Client: What is the target?

Consultant: A Streptomyces DEAD/DEAH box helicase family protein, possibly just one domain. The site spans a helical stretch and nearby loops and strands.

Client: Here is the target sequence: MVLACGTGKTLIALRAAEALDTRLLLVWCRSRDLIGQWAQAARADGRREPLMAVSSLEAHKHPVLAEAEASSTGSGEYLAYWLAQRAKKNEPATVFVTLDSLLRIEEIQHSVFPAAVFDLAFADEAHRTAGG

And the starting nanobody, numbered sequentially like the target: QVQLVESGGGLVQAGGSLRLSCGASGTISRFAGMGWYRQASGKQRELVASIRSSGLIRYADSVKGRFTISRDNAKNTVYLQMNSLKPEDTAVYYCKAVRIEGSNLDVYWGQGTQVTVSS

Computed backbone of the complex, before any changes:
Amino acid sequence: MVLACGTGKTLIALRAAEALDTRLLLVWCRSRDLIGQWAQAARADGRREPLMAVSSLEAHKHPVLAEAEASSTGSGEYLAYWLAQRAKKNEPATVFVTLDSLLRIEEIQHSVFPAAVFDLAFADEAHRTAGG
Amino acid sequence: QVQLVESGGGLVQAGGSLRLSCGASGTISRFAGMGWYRQASGKQRELVASIRSSGLIRYADSVKGRFTISRDNAKNTVYLQMNSLKPEDTAVYYCKAVRIEGSNLDVYWGQGTQVTVSS
């Protein structure tokens, strides 16, 4: 399921994910700055699941991601492994990705981004016709 | 307003079966998800099973293989087939439905139906 989320509606989107008993949540962010805002909002709303930023950012060097205790990876292979471990143990997780990182995984690394594994996906720019 | 009505609860001996139903009264709405929760005396309400409009199904570990959730899309009705019932399954069972339209998030709960499994 893919849902559109407009600017300033991050909390409603997180509440919808909770209401749907989402285990594995995907958030497509239009920029790296939004990854930090989403991670911060998730923690401010009391969410404690592992957070993964799919980006070339090193989370420990990015203050907002470090404060949110988020991990990061630029590798599609590692992401798939990390998600499989969570799914195998029925553990919750939330992943943030930018279009740039998705393109890097598919076009440069020749890997398939594992979109089908997620229970729910939000597309931060999808209030228009952007694909899910 | 949408109201959820559960039916099918009752008293059953261990090893028996029950089938719960939950239907929406009022104007029929397409829900993003429906599911069953239960609350035993002195415990917190917990997810039993859920089904999304996409067909995605999730079960609590304690009921996998014994319970089956299904949905009748034409009737906006969700069912819970409960087999091989155990005394630990004794609880009030609540139906939940979630509607998402644009920025509007609506969560509906039923009034609950008692399931009692005797040893």
């Amino acid at each position: 399921m893919v849902l559109a989320c407009g600017t300033g509606k991050t909390l409603i989107a997180l509440r919808a994910a909770e209401a749907l008993d989402t285990r594995l949540l995907l958030v497509w962010c239009r920029s790296r700055d939004l990854i930090g805002q989403w991670a911060q909002a998730a923690r401010a709303d009391g969410r404690r699941e592992p957070l993964m930023a799919v980006s070339s950012l090193e989370a420990h060097k990015h203050p907002v991601l470090a404060e949110a205790e988020a991990s990061s990876t630029g590798s599609g292979e590692y992401l798939a492994y990390w998600l499989a471990q969570r799914a195998k143990k029925n553990e919750p997780a939330t992943v943030f990705v930018t279009l740039d990182s998705l393109l890097r995984i598919e076009e440069i690394q020749h890997s398939v981004f594992p979109a089908a594994v997620f229970d729910l996906a939000f597309a931060d720019e999808a209030h228009r016709t952007a694909g899910g | 307003q949408v109201q959820l009505v559960e039916s099918g609860g009752g008293l059953v001996q261990a090893g028996g079966s029950l089938r719960l139903s939950c239907g929406a009264s009022g104007t029929i709405s397409r829900f993003a998800g429906m599911g069953w929760y239960r609350q035993a005396s002195g415990k917190q309400r917990e997810l039993v099973a859920s089904i999304r409009s996409s067909g995605l199904i999730r079960y609590a570990d304690s009921v996998k293989g014994r319970f089956t959730i299904s949905r009748d899309n034409a009737k906006n009705t969700v069912y819970l087939q409960m087999n091989s019932l155990k005394p630990e399954d004794t609880a009030v069972y609540y139906c939940k439905a979630v509607r998402i339209e644009g920025s509007n998030l609506d969560v509906y709960w039923g009034q609950g139906t008692q399931v009692t499994v005797s040893s």

Consultant: The nanobody's Tyr37, Leu47, Arg58 and Lys96 gather around target Asp21, while CDR3 lies along the helix containing Ala19. All structures and binding changes here are computed, with none confirmed by measurement.

Client: Replacements are all in the binder, each mutant compared with the best so far, its parent. Is Leu56 to Trp expected to enhance or reduce affinity?

Consultant: Expected to do neither, so the parent stays. Both side chains rest against target Asp119 from CDR2, and the larger ring finds no new partner.

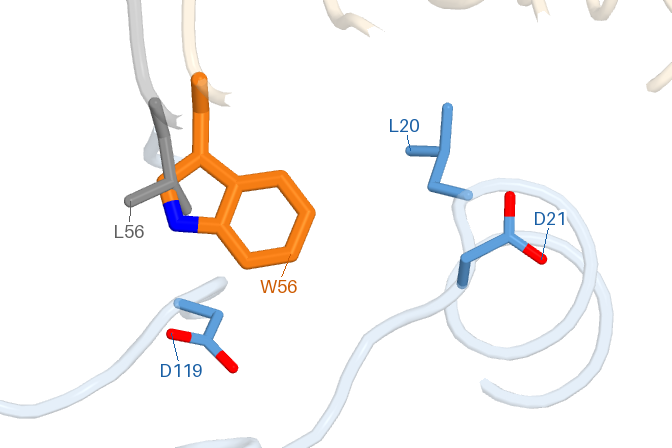
Leu56 to Trp near Leu20, Asp21 and Asp119, with the old side chain gray, the new orange and target residues blue. The close-ups each come from a single predicted structure, whose polar contacts are dashed; some don't hold up in repeat predictions, and the text doesn't count them.

Client: Estimate how Ile100 to Pro, Ser103 to Gln and Leu105 to Tyr affect binding.

Consultant: They likely impair it and are dropped. In these CDR3 positions, Ile100 grazes target Leu20, Ser103 hydrogen-bonds to Lys9, and Leu105 lies against Arg15 and Ala16. The mutant has no reliable pose, leaving the cause open.

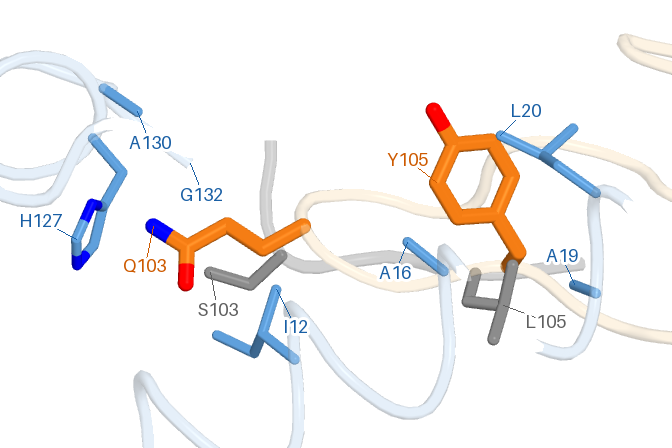
Leu105 to Tyr and Ser103 to Gln, with target Ile12, Ala16, Ala19 and Leu20.

Client: Will Gly33 to Met, Leu56 to Arg and Arg99 to Asp let the binder engage more strongly?

Consultant: No, less strongly by prediction, so the parent stands. Gly33 in CDR1 skims target Leu20, Leu56 meets Asp119, and Arg99 has no steady partner. Arginine might seem to suit Asp119, but no dependable pose emerges.

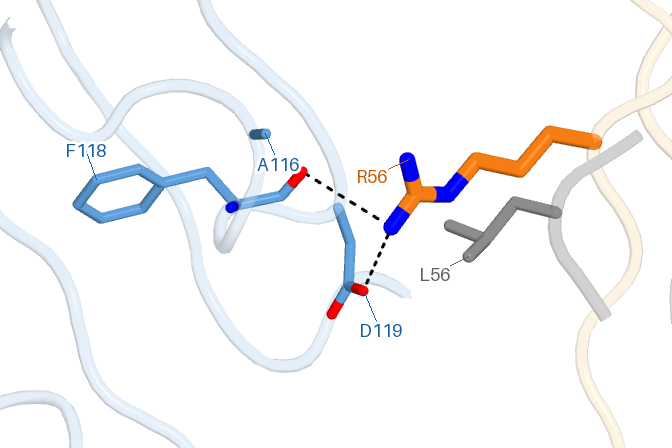
Leu56 to Arg beside target Phe118 and Asp119.

Client: Would the Leu105 to Trp mutant bind better or worse?

Consultant: Far worse in the prediction, and it is discarded. Leucine fits against the target helix at Arg15 and Ala16. Tryptophan may be too bulky there, though the mutant cannot be placed with confidence.

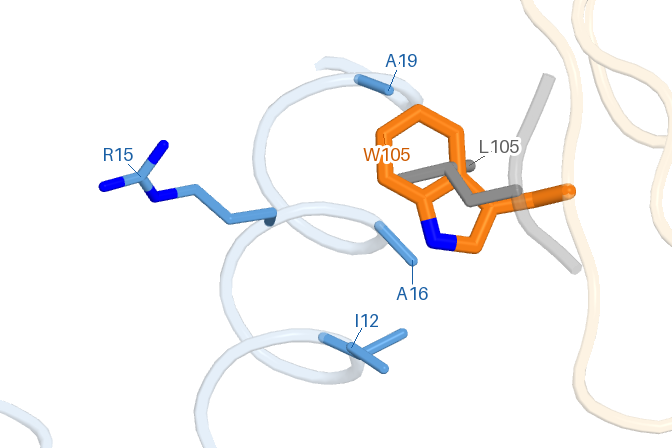
Leu105 to Trp facing target Ile12, Arg15, Ala16 and Ala19.

Client: Does Arg58 to Asn do anything to binding?

Consultant: Not really, it is predicted neutral and the parent stays. This CDR2 arginine hydrogen-bonds to the backbone of target Asp21, which the shorter asparagine only brushes.

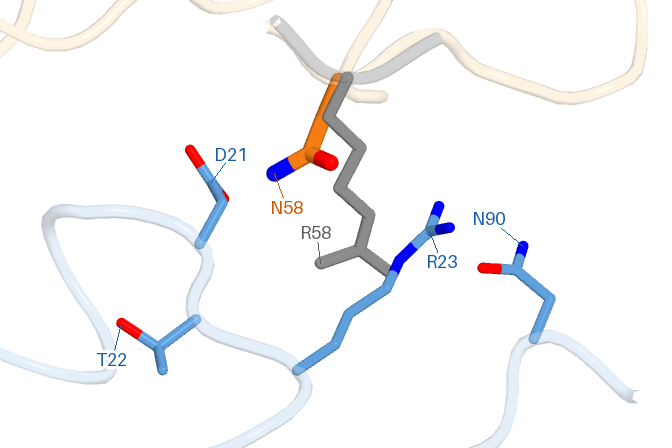
Arg58 to Asn near target Asp21, Thr22 and Arg23.

Client: Is Arg58 to Tyr expected to enhance or reduce affinity?

Consultant: Expected to do neither, so arginine remains. Tyrosine holds no steady target contact, suggesting that the arginine's backbone bond contributes little in this parent.

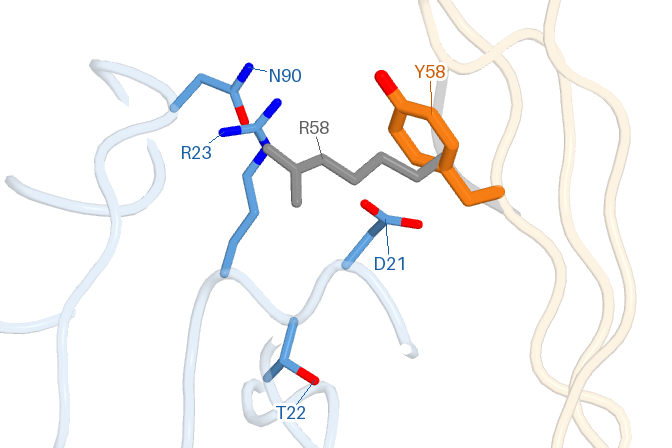
Arg58 to Tyr near target Asp21, Arg23 and Asn90.

Client: Estimate the effect of Gly33 to Glu with Leu56 to Lys.

Consultant: They likely impair binding and are set aside. The parent's contacts here are with target Leu20 and Asp119, while the mutant has no trustworthy pose. Glutamate might repel nearby Asp21, but neither replacement is isolated.

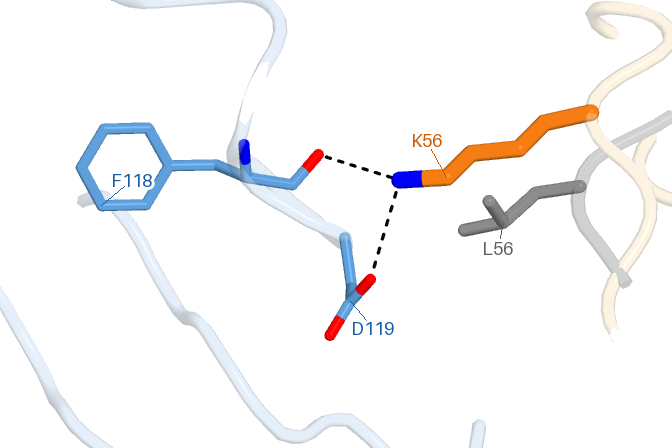
Leu56 to Lys beside target Phe118 and Asp119.

Client: Will Leu56 to Trp, Tyr59 to Ile and Ser103 to Tyr give stronger engagement?

Consultant: Yes, the prediction is stronger, and this becomes the parent. Trp56 now adds a hydrogen bond to target Asp119. Tyr103 leans on Lys9 without serine's hydrogen bond, and neither residue at 59 makes steady contact. Binder Ser50 also gains a hydrogen bond to Asp21. Trp56 alone is neutral, so the gain presumably involves the other replacements.

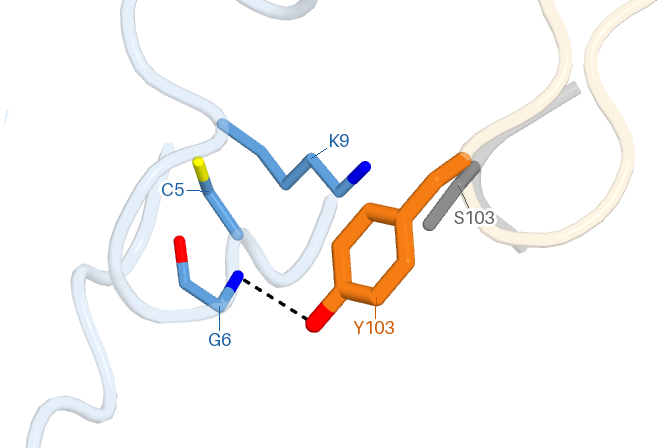
Ser103 to Tyr beside target Cys5, Gly6 and Lys9.

Client: Would the Val107 to Arg mutant bind better or worse?

Consultant: Much worse, as modelled, so valine stays. It sits in CDR3, just reaching target Ala19. A long, charged side chain may fit poorly there, but no credible pose shows why.

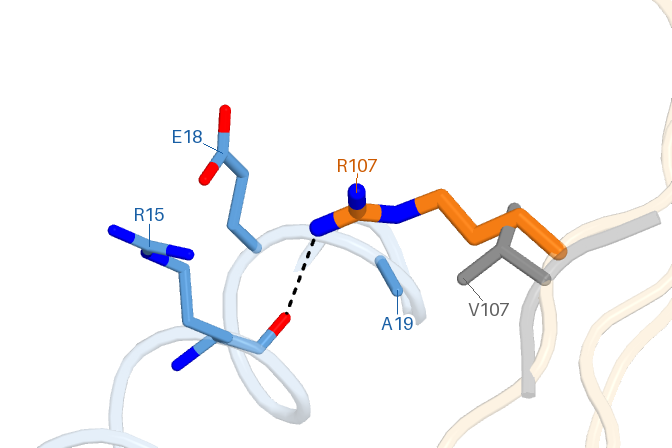
Val107 to Arg near target Arg15, Glu18 and Ala19.

Client: Does Gly33 to Asn do anything to binding?

Consultant: Yes, it is predicted to strengthen it, giving a new parent. Glycine only skims target Leu20. Asparagine nestles against it and hydrogen-bonds to Asp21 and the Ala19 backbone, although binder Val98 loses its Leu20 contact. A compact, neutral amide seems well matched to these polar groups.

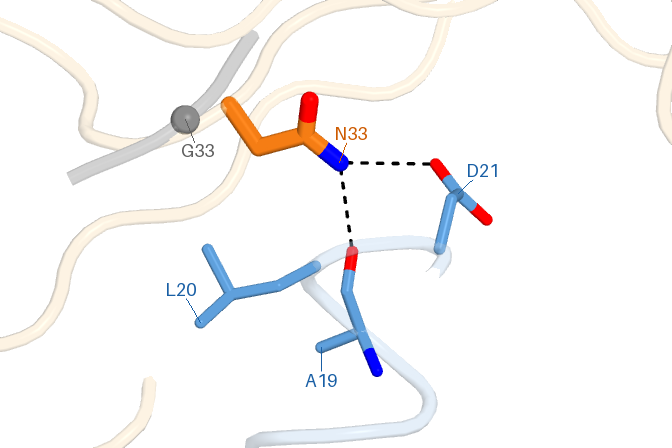
Gly33 to Asn with target Ala19, Leu20 and Asp21.

Client: Are Ser50 to Thr and Tyr103 to Phe expected to enhance or reduce affinity?

Consultant: Expected to reduce it sharply, so both are dropped. Ser50 in CDR2 hydrogen-bonds to target Asp21, and Tyr103 rests on Lys9. The added methyl or the missing hydroxyl could matter; with paired replacements and no reliable pose, we cannot say which.

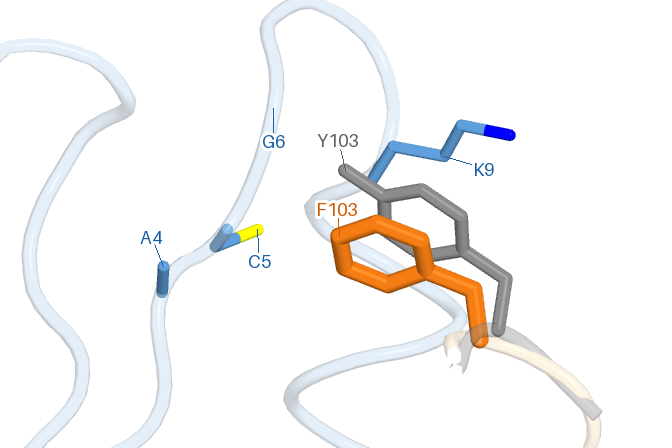
Tyr103 to Phe near target Cys5, Gly6 and Lys9.

Client: Estimate whether Lys96 to Trp improves, impairs or maintains binding.

Consultant: It likely impairs it severely, so lysine stays. From CDR3, Lys96 forms a salt bridge with target Asp21 and hydrogen-bonds to the Ala19 backbone. The mutant's placement is uncertain, but a bulky, uncharged ring cannot supply that bridge.

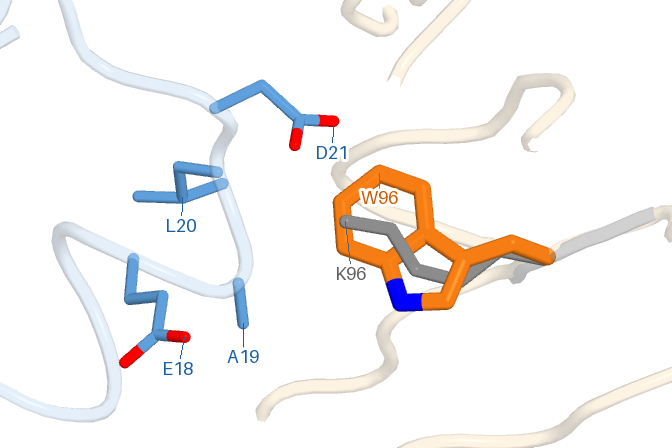
Lys96 to Trp, laid onto the parent's pose, near target Ala19, Leu20 and Asp21.

Client: Will Arg58 to His, Tyr103 to Val and Leu105 to Phe give stronger engagement?

Consultant: No, far weaker by prediction, and the parent stands. His58 loses arginine's backbone bonds to target Asp21 and Thr22, Val103 leaves Lys9, and binder Tyr37 and Asp61 lose packing against Asp21 and Asn90 respectively. Phe105 adds contact with Ile12, apparently too little to compensate.

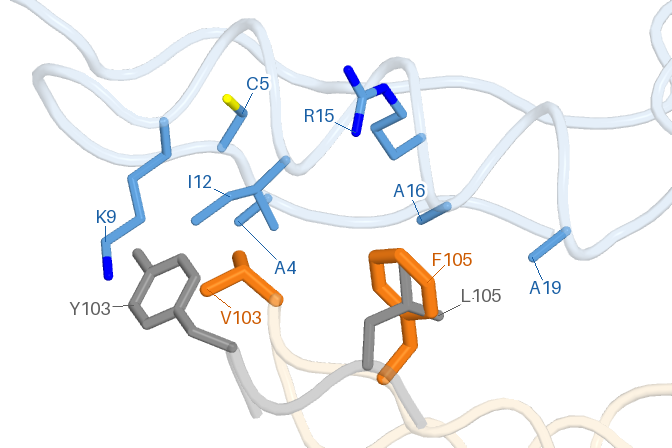
Leu105 to Phe and Tyr103 to Val, with target Lys9, Ile12, Arg15 and Ala16.

Client: Would a mutant with Ser54 to Asp and Arg58 to Asn bind better or worse?

Consultant: Better, the model predicts, and it becomes the parent. Asp54 in CDR2 grazes target Met1, where serine has no steady contact. Asn58 keeps the Asp21 backbone bond and Arg23 contact but loses Thr22. Binder Arg52 trades hydrogen bonds to Leu20 and Thr22 for packing on Leu20, and Trp56 reaches Asp21. Less positive charge near Arg23 might help, but Asn58 is neutral in the starting design, so credit is unresolved.

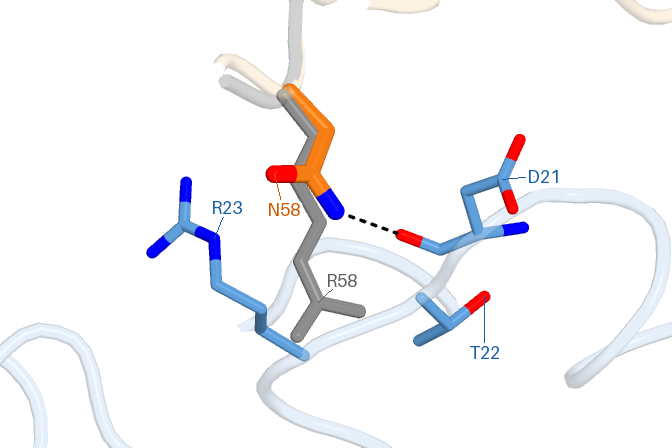
Arg58 to Asn with target Asp21, Thr22 and Arg23.

Client: Do Val98 to Thr, Ile100 to Leu and Val107 to Pro do anything to binding?

Consultant: Yes, they are predicted to weaken it and are not kept. Thr98 still meets target Ala19, and Leu100 adds Ala16 to its Leu20 contact. But Pro107 loses touch with Ala19, and binder Lys96 loses its bond to that residue's backbone, perhaps because CDR3 shifts.

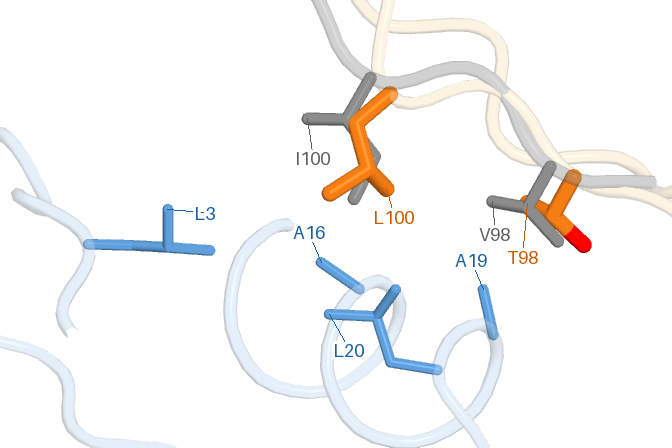
Ile100 to Leu and Val98 to Thr, with target Ala16, Ala19 and Leu20.

Client: Is Val107 to Phe expected to enhance or reduce affinity?

Consultant: Expected to reduce it, so valine stays. The ring makes fuller contact with target Ala19, but binder Lys96 loses both its Ala19 hydrogen bond and its Asp21 salt bridge. Those losses probably outweigh the extra packing.

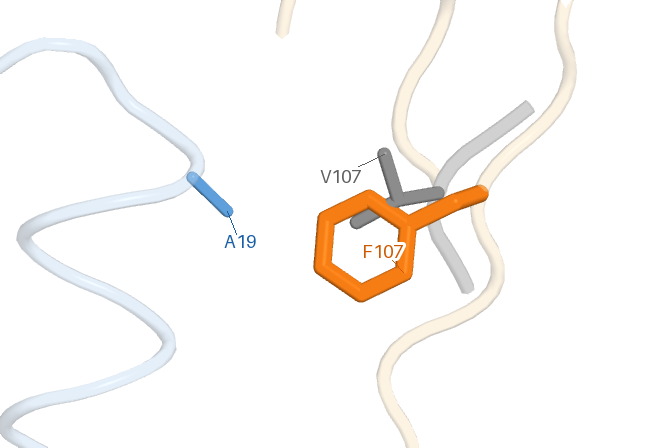
Val107 to Phe against target Ala19.

Client: Which design is best overall?

Consultant: The one carrying Asn33, Asp54, Trp56, Asn58, Ile59 and Tyr103. It is predicted to bind far better than the start, with moderate confidence in its interface. Its sequence is: QVQLVESGGGLVQAGGSLRLSCGASGTISRFANMGWYRQASGKQRELVASIRSDGWINIADSVKGRFTISRDNAKNTVYLQMNSLKPEDTAVYYCKAVRIEGYNLDVYWGQGTQVTVSS

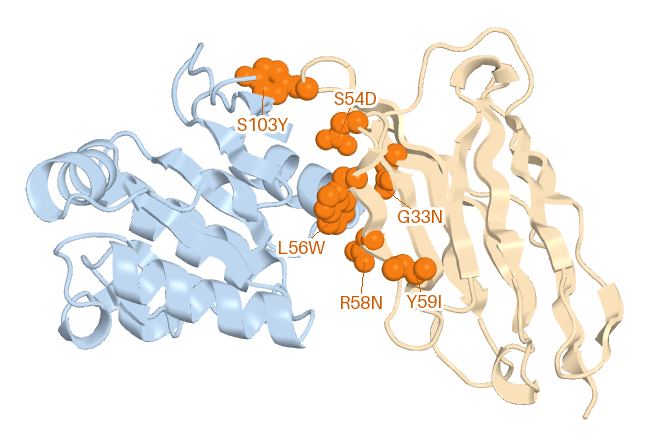
The final complex, target pale blue and binder pale orange, with changed side chains as orange spheres.

Client: What does this target want from a binder?

Consultant: The predictions favor hydrogen-bond donors around target Asp21 and the Ala19 backbone: positive Lys96 and compact Asn33, supported by Tyr37, Ser50 and Asn58, though position 58 tolerates variation. Moderately sized hydrophobic side chains, Val98, Ile100 and Leu105, cover the target helix. At the edges, aromatic Trp56 meets Asp119 and Tyr103 meets Lys9 and the Gly6 backbone, each combining packing with a hydrogen bond, while Arg52 contacts Met1, Leu20 and Asp119.

The predictions disfavor tryptophan at binder positions 96 and 105, large side chains at 107, and extra packing that costs Lys96 its polar contacts.